The target is the large ribosomal subunit protein uL5 from Xylella fastidiosa.

Target sequence: MTRLENMYKKEVVPALIKRFGYSNPMAVPRLVKITLNMGVGEAATNKKVLENALADMAKISGQKPIVTKSRISVASFKIRNGWPIGCKTTLRRSKMYEFLDRLINISLPCVRDFRGIPPRSFDGRGNFNMGVKEQVVFPEIDFDAVDAIRGMDIAITTTANSDAEAKALLDAFNFPFRN

The binder is a helical miniprotein of 85 residues, starting as: ESLLEKFQKRFAKFGLTLEAVEYAIEYVDEISDPGDPDAIEVRAQLREIAEIFKNNPDLSHQERAEYIGAAAILVKELIDKLEAQ

Predicted complex (target, then binder):
């Protein structure tokens, strides 16, 4: 059991029950998955850059990512759809908790000019989205070996029914929200 | 160093930003004649993408990646045409 999964069961669940009055432990909000998405605009014309982005994502996530492809609607530019635009992966269970631990305690403190995460990054349904501007904030990435600096989106999906519950869940994990 | 390689190296430095699109426009101006009909068309399309970025500061990461990919394709297609001449 990872550090944060143990923390959830022993500390986070009781704190949320006290705060929101859940009658059933199964009603307490929990993390479902973390989705990582790395947009690589130049991937459409440069296969090497796409391969490097896939390698970076694999190091960060600990699992093989998939290539994301364009949908369309920029078709007004008469460009065929389906070109590669980046890569993504979905973390669940222990890999999810391990990633969250590294994000909160290692990567976010290393972000340049980090002032905390605005609480408005919730989608209104208890899911949280944030961005990291540089993949090099992750300890798995060797700054001296990276070919290019790439941003990454991190989406945290929860079972919470409201942003207030989702924020409280992440607060209990010591997520660094801005005040 | 080929025209495409020069473009790709500098283009990548800007990330998924308006500045990347503005660089693409500048690069098209650098490598083509002002009256070249293919270059005129590509510049017009790149300016449309730039306007999308300017008018939509809340574009998602995915949307930005799609528009930046479109810009890269447009420049590459122009380069291919110029080199075929």

The site on the target includes strand residues N37, G39, I85 and D153, a largely helical stretch from G41 to V49, and a region from K69 to W83 that carries the hydrophobic side chains of F77, I79 and W83. The starting binder meets it mainly through helix 4, with further contacts from helices 1 and 3 and a loop. All structures and effects described here come from a computational model, so they are plausible predictions that no experiment has checked.

## Variant 1: position 73

Q: What does I73->S, in the binder's helix 4, do to the starting design?

A: Predicted affinity decreases sharply. Isoleucine rests against target A44, I79 and W83, whereas the serine variant cannot be placed reliably on the target. A small polar side chain is probably a poor match for this hydrophobic patch. I73 stays.

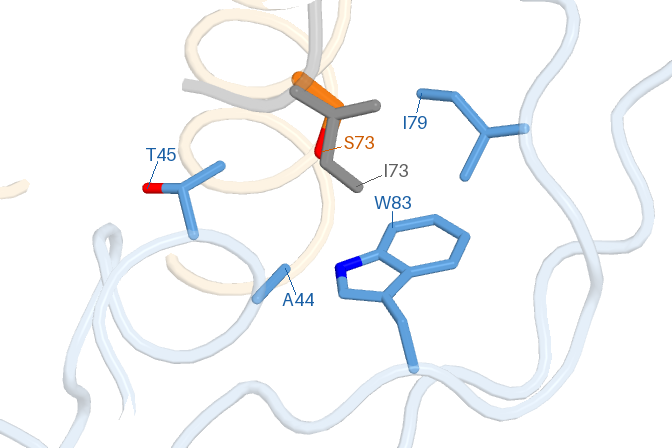
I73->S, with the old side chain in gray, the new one in orange, and target A44, T45, I79 and W83 in blue. The close-ups each come from a single predicted structure, whose polar contacts are dashed; the description keeps to bonds found in a majority of the models.

## Variant 2: position 68

Q: How does I68->A, on the same helix, fare?

A: It is expected to reduce affinity. I68 lies against target G41, and with alanine no dependable binding arrangement emerges. Glycine has no side chain, so the binder may need to supply the bulk that closes the gap. The starting design is kept.

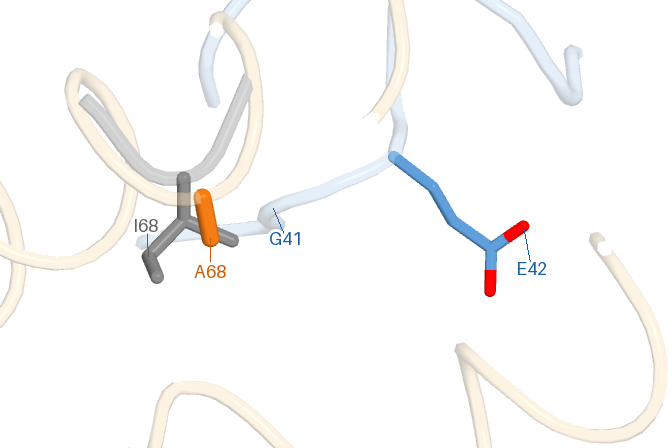
I68->A beside target G41 and E42.

## Variant 3: positions 12 and 45

Q: What happens when A12->K in helix 1 accompanies Q45->W in helix 3?

A: The pair is predicted to be neutral. Position 12 trades contact with target E42 for target V49. Tryptophan loses glutamine's hydrogen bond to the backbone of target F77, but still touches that residue and adds target S76. Gains and losses may cancel, and neither replacement is carried forward.

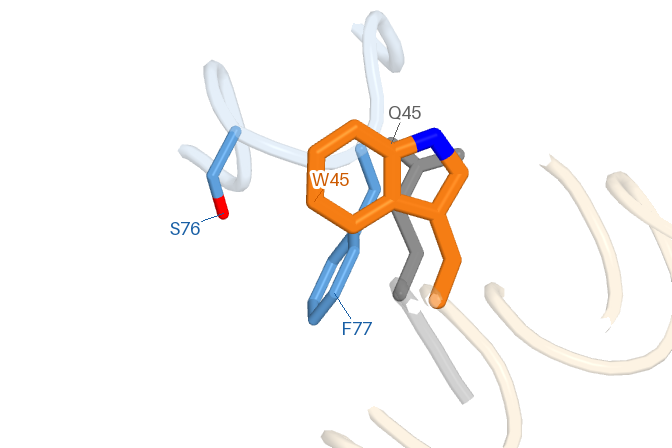
Q45->W with target S76 and F77.

## Variant 4: positions 8 and 12

Q: And Q8->N together with A12->V, both in helix 1?

A: This pair is expected to enhance affinity. Asparagine keeps glutamine's hydrogen bond to the backbone of target T45 and its contact with target N46, and also bonds to the T45 side chain. Valine touches target E42, as alanine does, and extends to target V49, a suitable nonpolar partner. This variant alone cannot divide the credit. With both replacements, it becomes the best design so far.

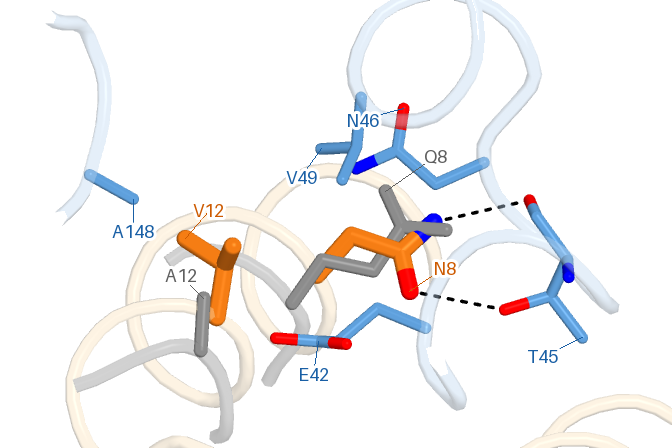
Q8->N and A12->V among target E42, T45, N46, V49 and A148.

## Variant 5: position 62

Q: What follows from putting a charge on helix 4 with Q62->E?

A: The replacement is predicted to weaken binding. Glutamine leans on target I85, and glutamate gives that up for a hydrogen bond to target N37. Binder N8 and V12 also lose touch with target N46 and V49, respectively. The new bond apparently does not repay the lost packing, and Q62 stays.

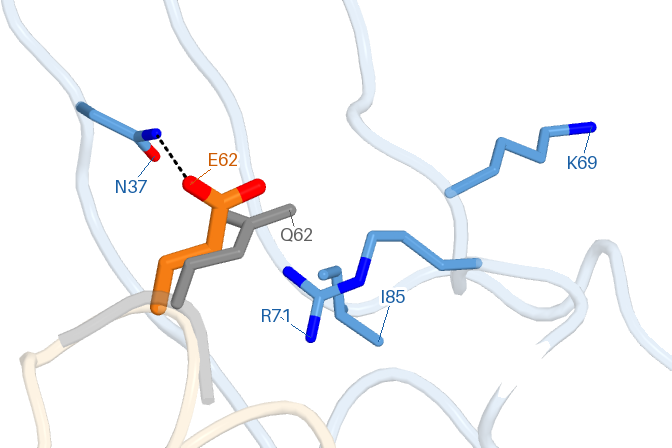
Q62->E near target N37, K69, R71 and I85.

## Variant 6: position 61

Q: How does exchanging one ring for another in helix 4, H61->F, turn out?

A: Predicted affinity probably decreases. Histidine touches target M38, G39, G151 and D153 and hydrogen-bonds to the G39 backbone. Phenylalanine instead lies against target G131 to K133 and G151 to D153, bonding to D153 through its own backbone. A large nonpolar ring may sit poorly beside that acidic residue, however broad the contact. The variant is set aside.

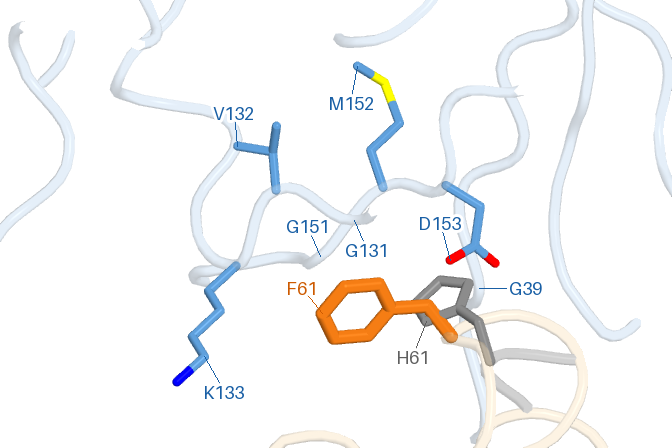
H61->F with target G39, G131 to K133, and G151 to D153.

## Variant 7: position 8

Q: What if N8->Q restores the original residue while V12 remains?

A: Predicted affinity is essentially unchanged. Here glutamine, like asparagine, bonds to both the backbone and side chain of target T45 and touches target N46. Either amide seems to serve, which points to A12->V as the main source of the gain in variant 4. The best design so far retains N8.

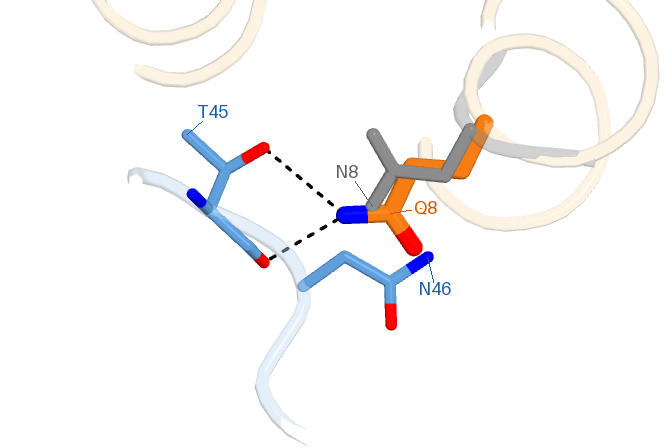
N8->Q next to target T45 and N46.

## Variant 8: position 62

Q: What does an aromatic side chain do in Q62->Y?

A: It is predicted to destabilize the complex. Tyrosine preserves the contact with target I85 and adds hydrogen bonds to the backbones of target K69 and R71. However, binder N8 loses its hold on target T45 and N46. Fitting the larger ring may shift the binder at the expense of helix 1, and Q62 is kept.

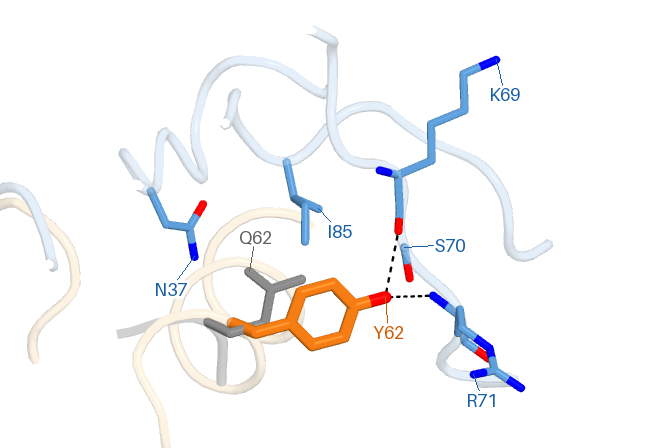
Q62->Y among target N37, K69, S70, R71 and I85.

## Variant 9: positions 8 and 80

Q: What comes of combining N8->Q with D80->E in helix 4?

A: The combination is predicted to be deleterious, though with some doubt. Position 8 keeps its contacts with target T45 and N46, and neither acid at position 80 touches the target consistently. Since N8->Q alone appears neutral, suspicion falls on D80->E, but no direct contact explains it. Nearby, binder L74 does lose target I79. Neither replacement is adopted.

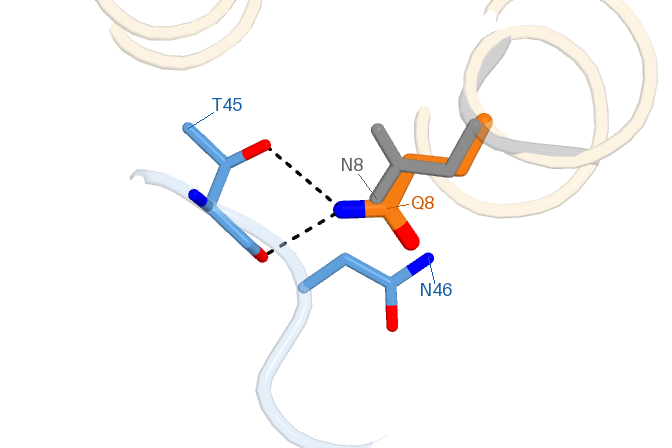
N8->Q with target T45 and N46.

## Variant 10: position 73

Q: Threonine is branched like isoleucine, but smaller and polar, so how does I73->T compare?

A: Predicted affinity decreases. Threonine still touches target I79 but no longer reaches target A44 or W83. Together with the serine variant, this suggests that the patch needs a sizeable hydrophobic side chain. I73 remains.

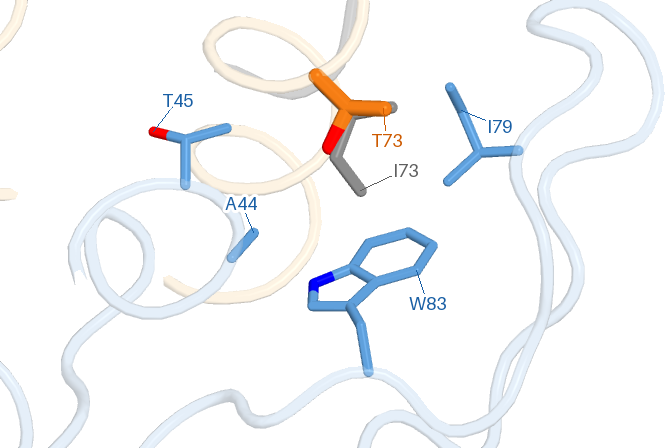
I73->T facing target A44, T45, I79 and W83.

## Variant 11: position 45

Q: What is the effect of Q45->L, beside the aromatic target F77?

A: It is expected to reduce affinity. Leucine maintains contact with target F77 but cannot make glutamine's hydrogen bond to its backbone. That loss may contribute, although the neutral variant 3 also lacks the bond, perhaps compensated by its larger ring or its second replacement. Glutamine stays.

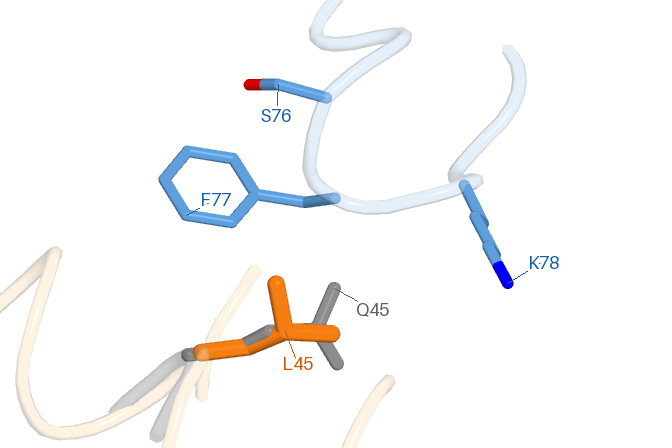
Q45->L alongside target S76, F77 and K78.

## Variant 12: position 70

Q: What does adding a hydroxyl to helix 4 with A70->S do?

A: The replacement is predicted to be neutral. Alanine only grazes target I79 and W83, and the same is true of serine. Both are presumably too short to engage these residues much. The best design so far keeps alanine.

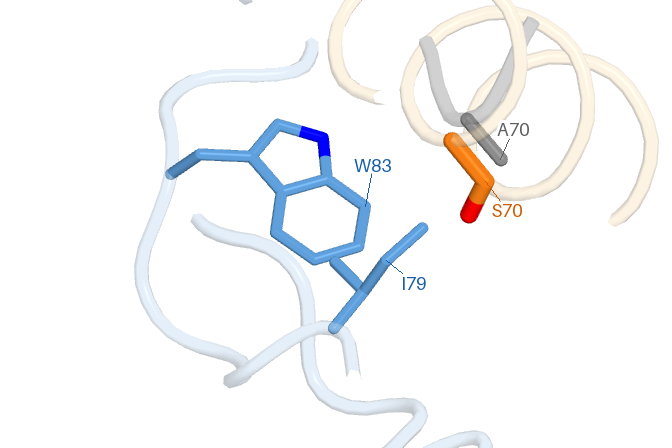
A70->S near target I79 and W83.

## Variant 13: position 61

Q: How does a flexible amide fare in H61->Q?

A: Predicted affinity stays about level. Glutamine preserves the hydrogen bond to the backbone of target G39 and the contact with target D153. It gives up histidine's packing against target M38, G39 and G151, but bonds to the G151 backbone. The exchange seems an even one and is not carried forward.

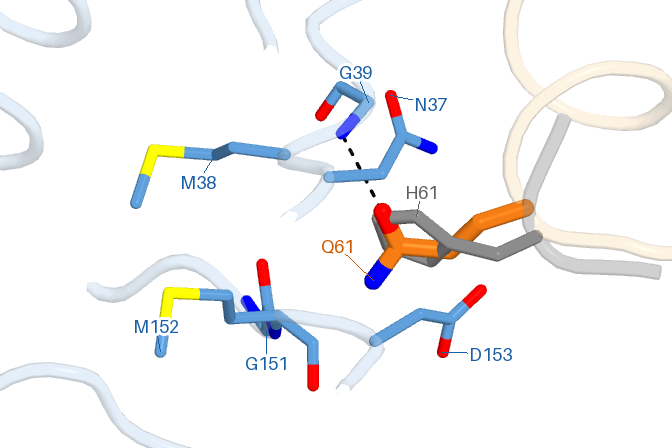
H61->Q with target N37 to G39 and G151 to D153.

## Variant 14: positions 12 and 61

Q: What about two serines at once, V12->S and H61->S?

A: Together they are predicted to weaken binding. S12 touches target E42 but loses valine's contact with target V49. S61 replaces all of histidine's contacts with a hydrogen bond to target D153. The earlier evidence for valine makes position 12 a plausible cause, but the two effects are not separated. Both replacements are dropped.

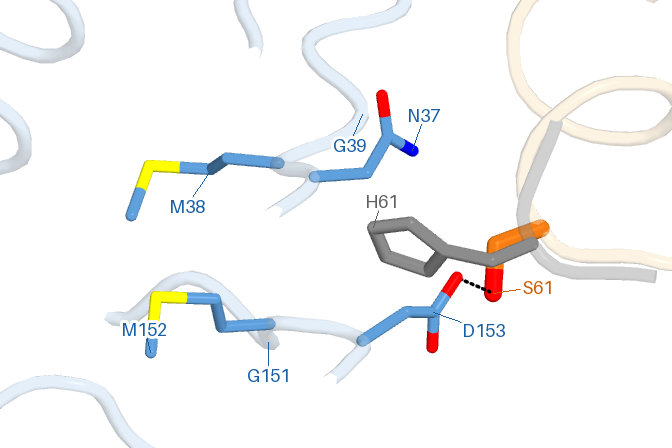
H61->S beside target N37 to G39 and G151 to D153.

## Variant 15: position 61

Q: And H61->T, with V12 left in place?

A: Predicted affinity increases slightly. Like serine, threonine exchanges histidine's contacts for a hydrogen bond to target D153, and this time the rest of the interface is undisturbed. A hydroxyl is a good partner for a carboxylate, which may outweigh the smaller contact area. This is now the best design so far.

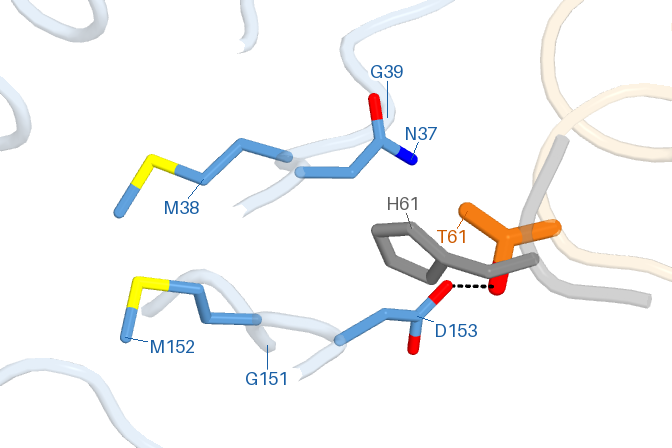
H61->T near target N37 to G39 and G151 to D153.

## Variant 16: position 70

Q: What does a branched side chain do in A70->V?

A: It is predicted to stabilize the complex slightly. Where alanine only brushes target I79 and W83, valine settles against both and reaches target V74 and F77 too. It probably fills hydrophobic space that alanine and serine leave open. Binder Q62 also gains a hydrogen bond to the backbone of target K69. V70 joins the best design so far.

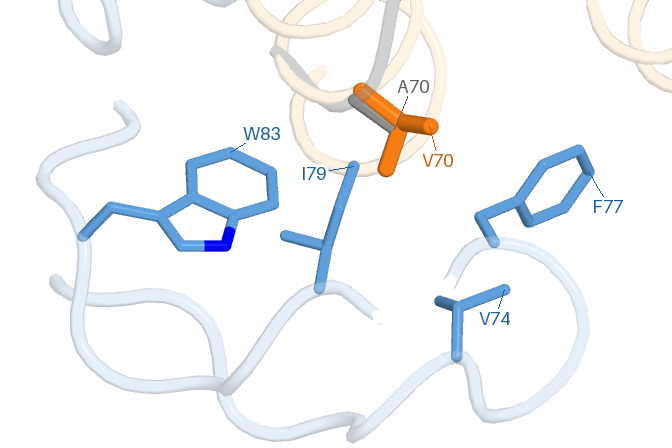
A70->V among target V74, F77, I79 and W83.

## Variant 17: position 45

Q: What happens when Q45->N shortens the amide side chain in helix 3?

A: The change is predicted to be deleterious. In the best design so far, Q45 touches target F77 without the earlier hydrogen bond, and asparagine does likewise. Elsewhere, binder Q62 switches its hydrogen bond from target K69 to R71, and binder E41 gains a salt bridge to target K78. These contacts do not readily explain the result. Q45 is retained.

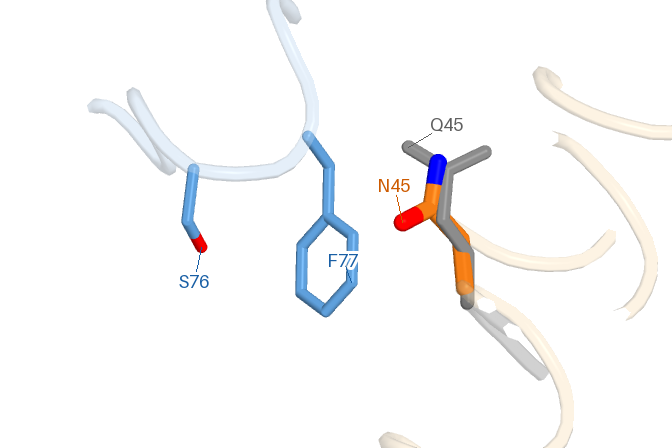
Q45->N with target S76 and F77.

## Variant 18: position 16

Q: How does L16->N, in a binder loop, affect the complex?

A: It is expected to leave affinity about the same. Leucine rests on target G39, whereas asparagine hydrogen-bonds to the backbones of target G39 and G41. Glycine leaves the backbone accessible, which may let either kind of contact serve. Leucine is kept.

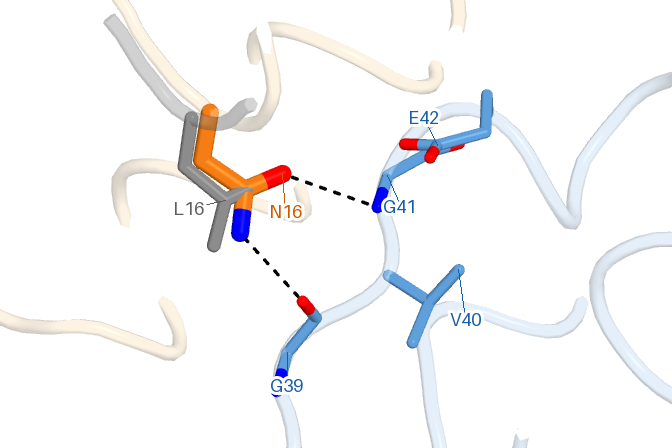
L16->N along target G39, V40, G41 and E42.

## The final design

The best design overall is variant 16, which carries Q8->N, A12->V, H61->T and A70->V. Its predicted affinity is far higher than that of the starting design, and its modelled interface is moderately confident.

Final sequence: ESLLEKFNKRFVKFGLTLEAVEYAIEYVDEISDPGDPDAIEVRAQLREIAEIFKNNPDLSTQERAEYIGVAAILVKELIDKLEAQ

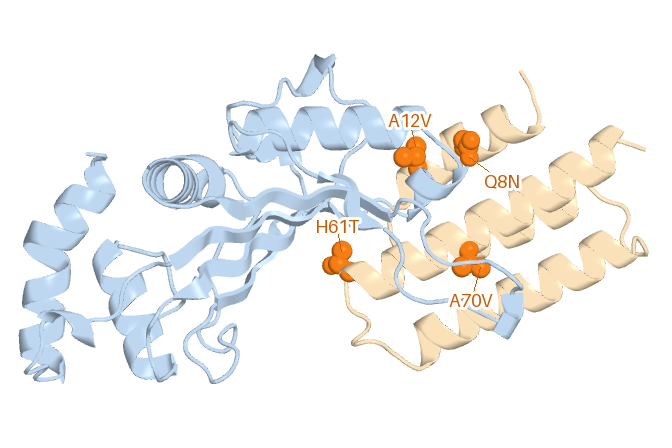
The whole final complex, with the target in pale blue, the binder in pale orange, and side chains that differ from the start as orange spheres.

## What this target wants from a binder

The predictions favor hydrophobic side chains on binder helix 4 as the core of the interface. I73 covers target A44, I79 and W83, V70 fits against target V74, F77, I79 and W83, and I68 lies over target G41. On helix 1, they favor valine at position 12, within reach of target E42 and V49.

Around this core, the preferences are more polar. Threonine at binder position 61, bonded to target D153, has a small edge over histidine and, by extension, glutamine. Glutamine is favored at position 62, against target I85, and over leucine or asparagine at position 45, against target F77. Position 8 accepts either amide beside target T45 and N46, and position 16 accepts leucine or asparagine.

The predictions argue against small or polar residues at binder position 73, alanine at 68, glutamate or tyrosine at 62, and probably phenylalanine at 61. They also favor judging a new hydrogen bond by what happens across the whole interface, since the bonds gained by replacing Q62 come with lost contacts on helix 1 and lower predicted affinity.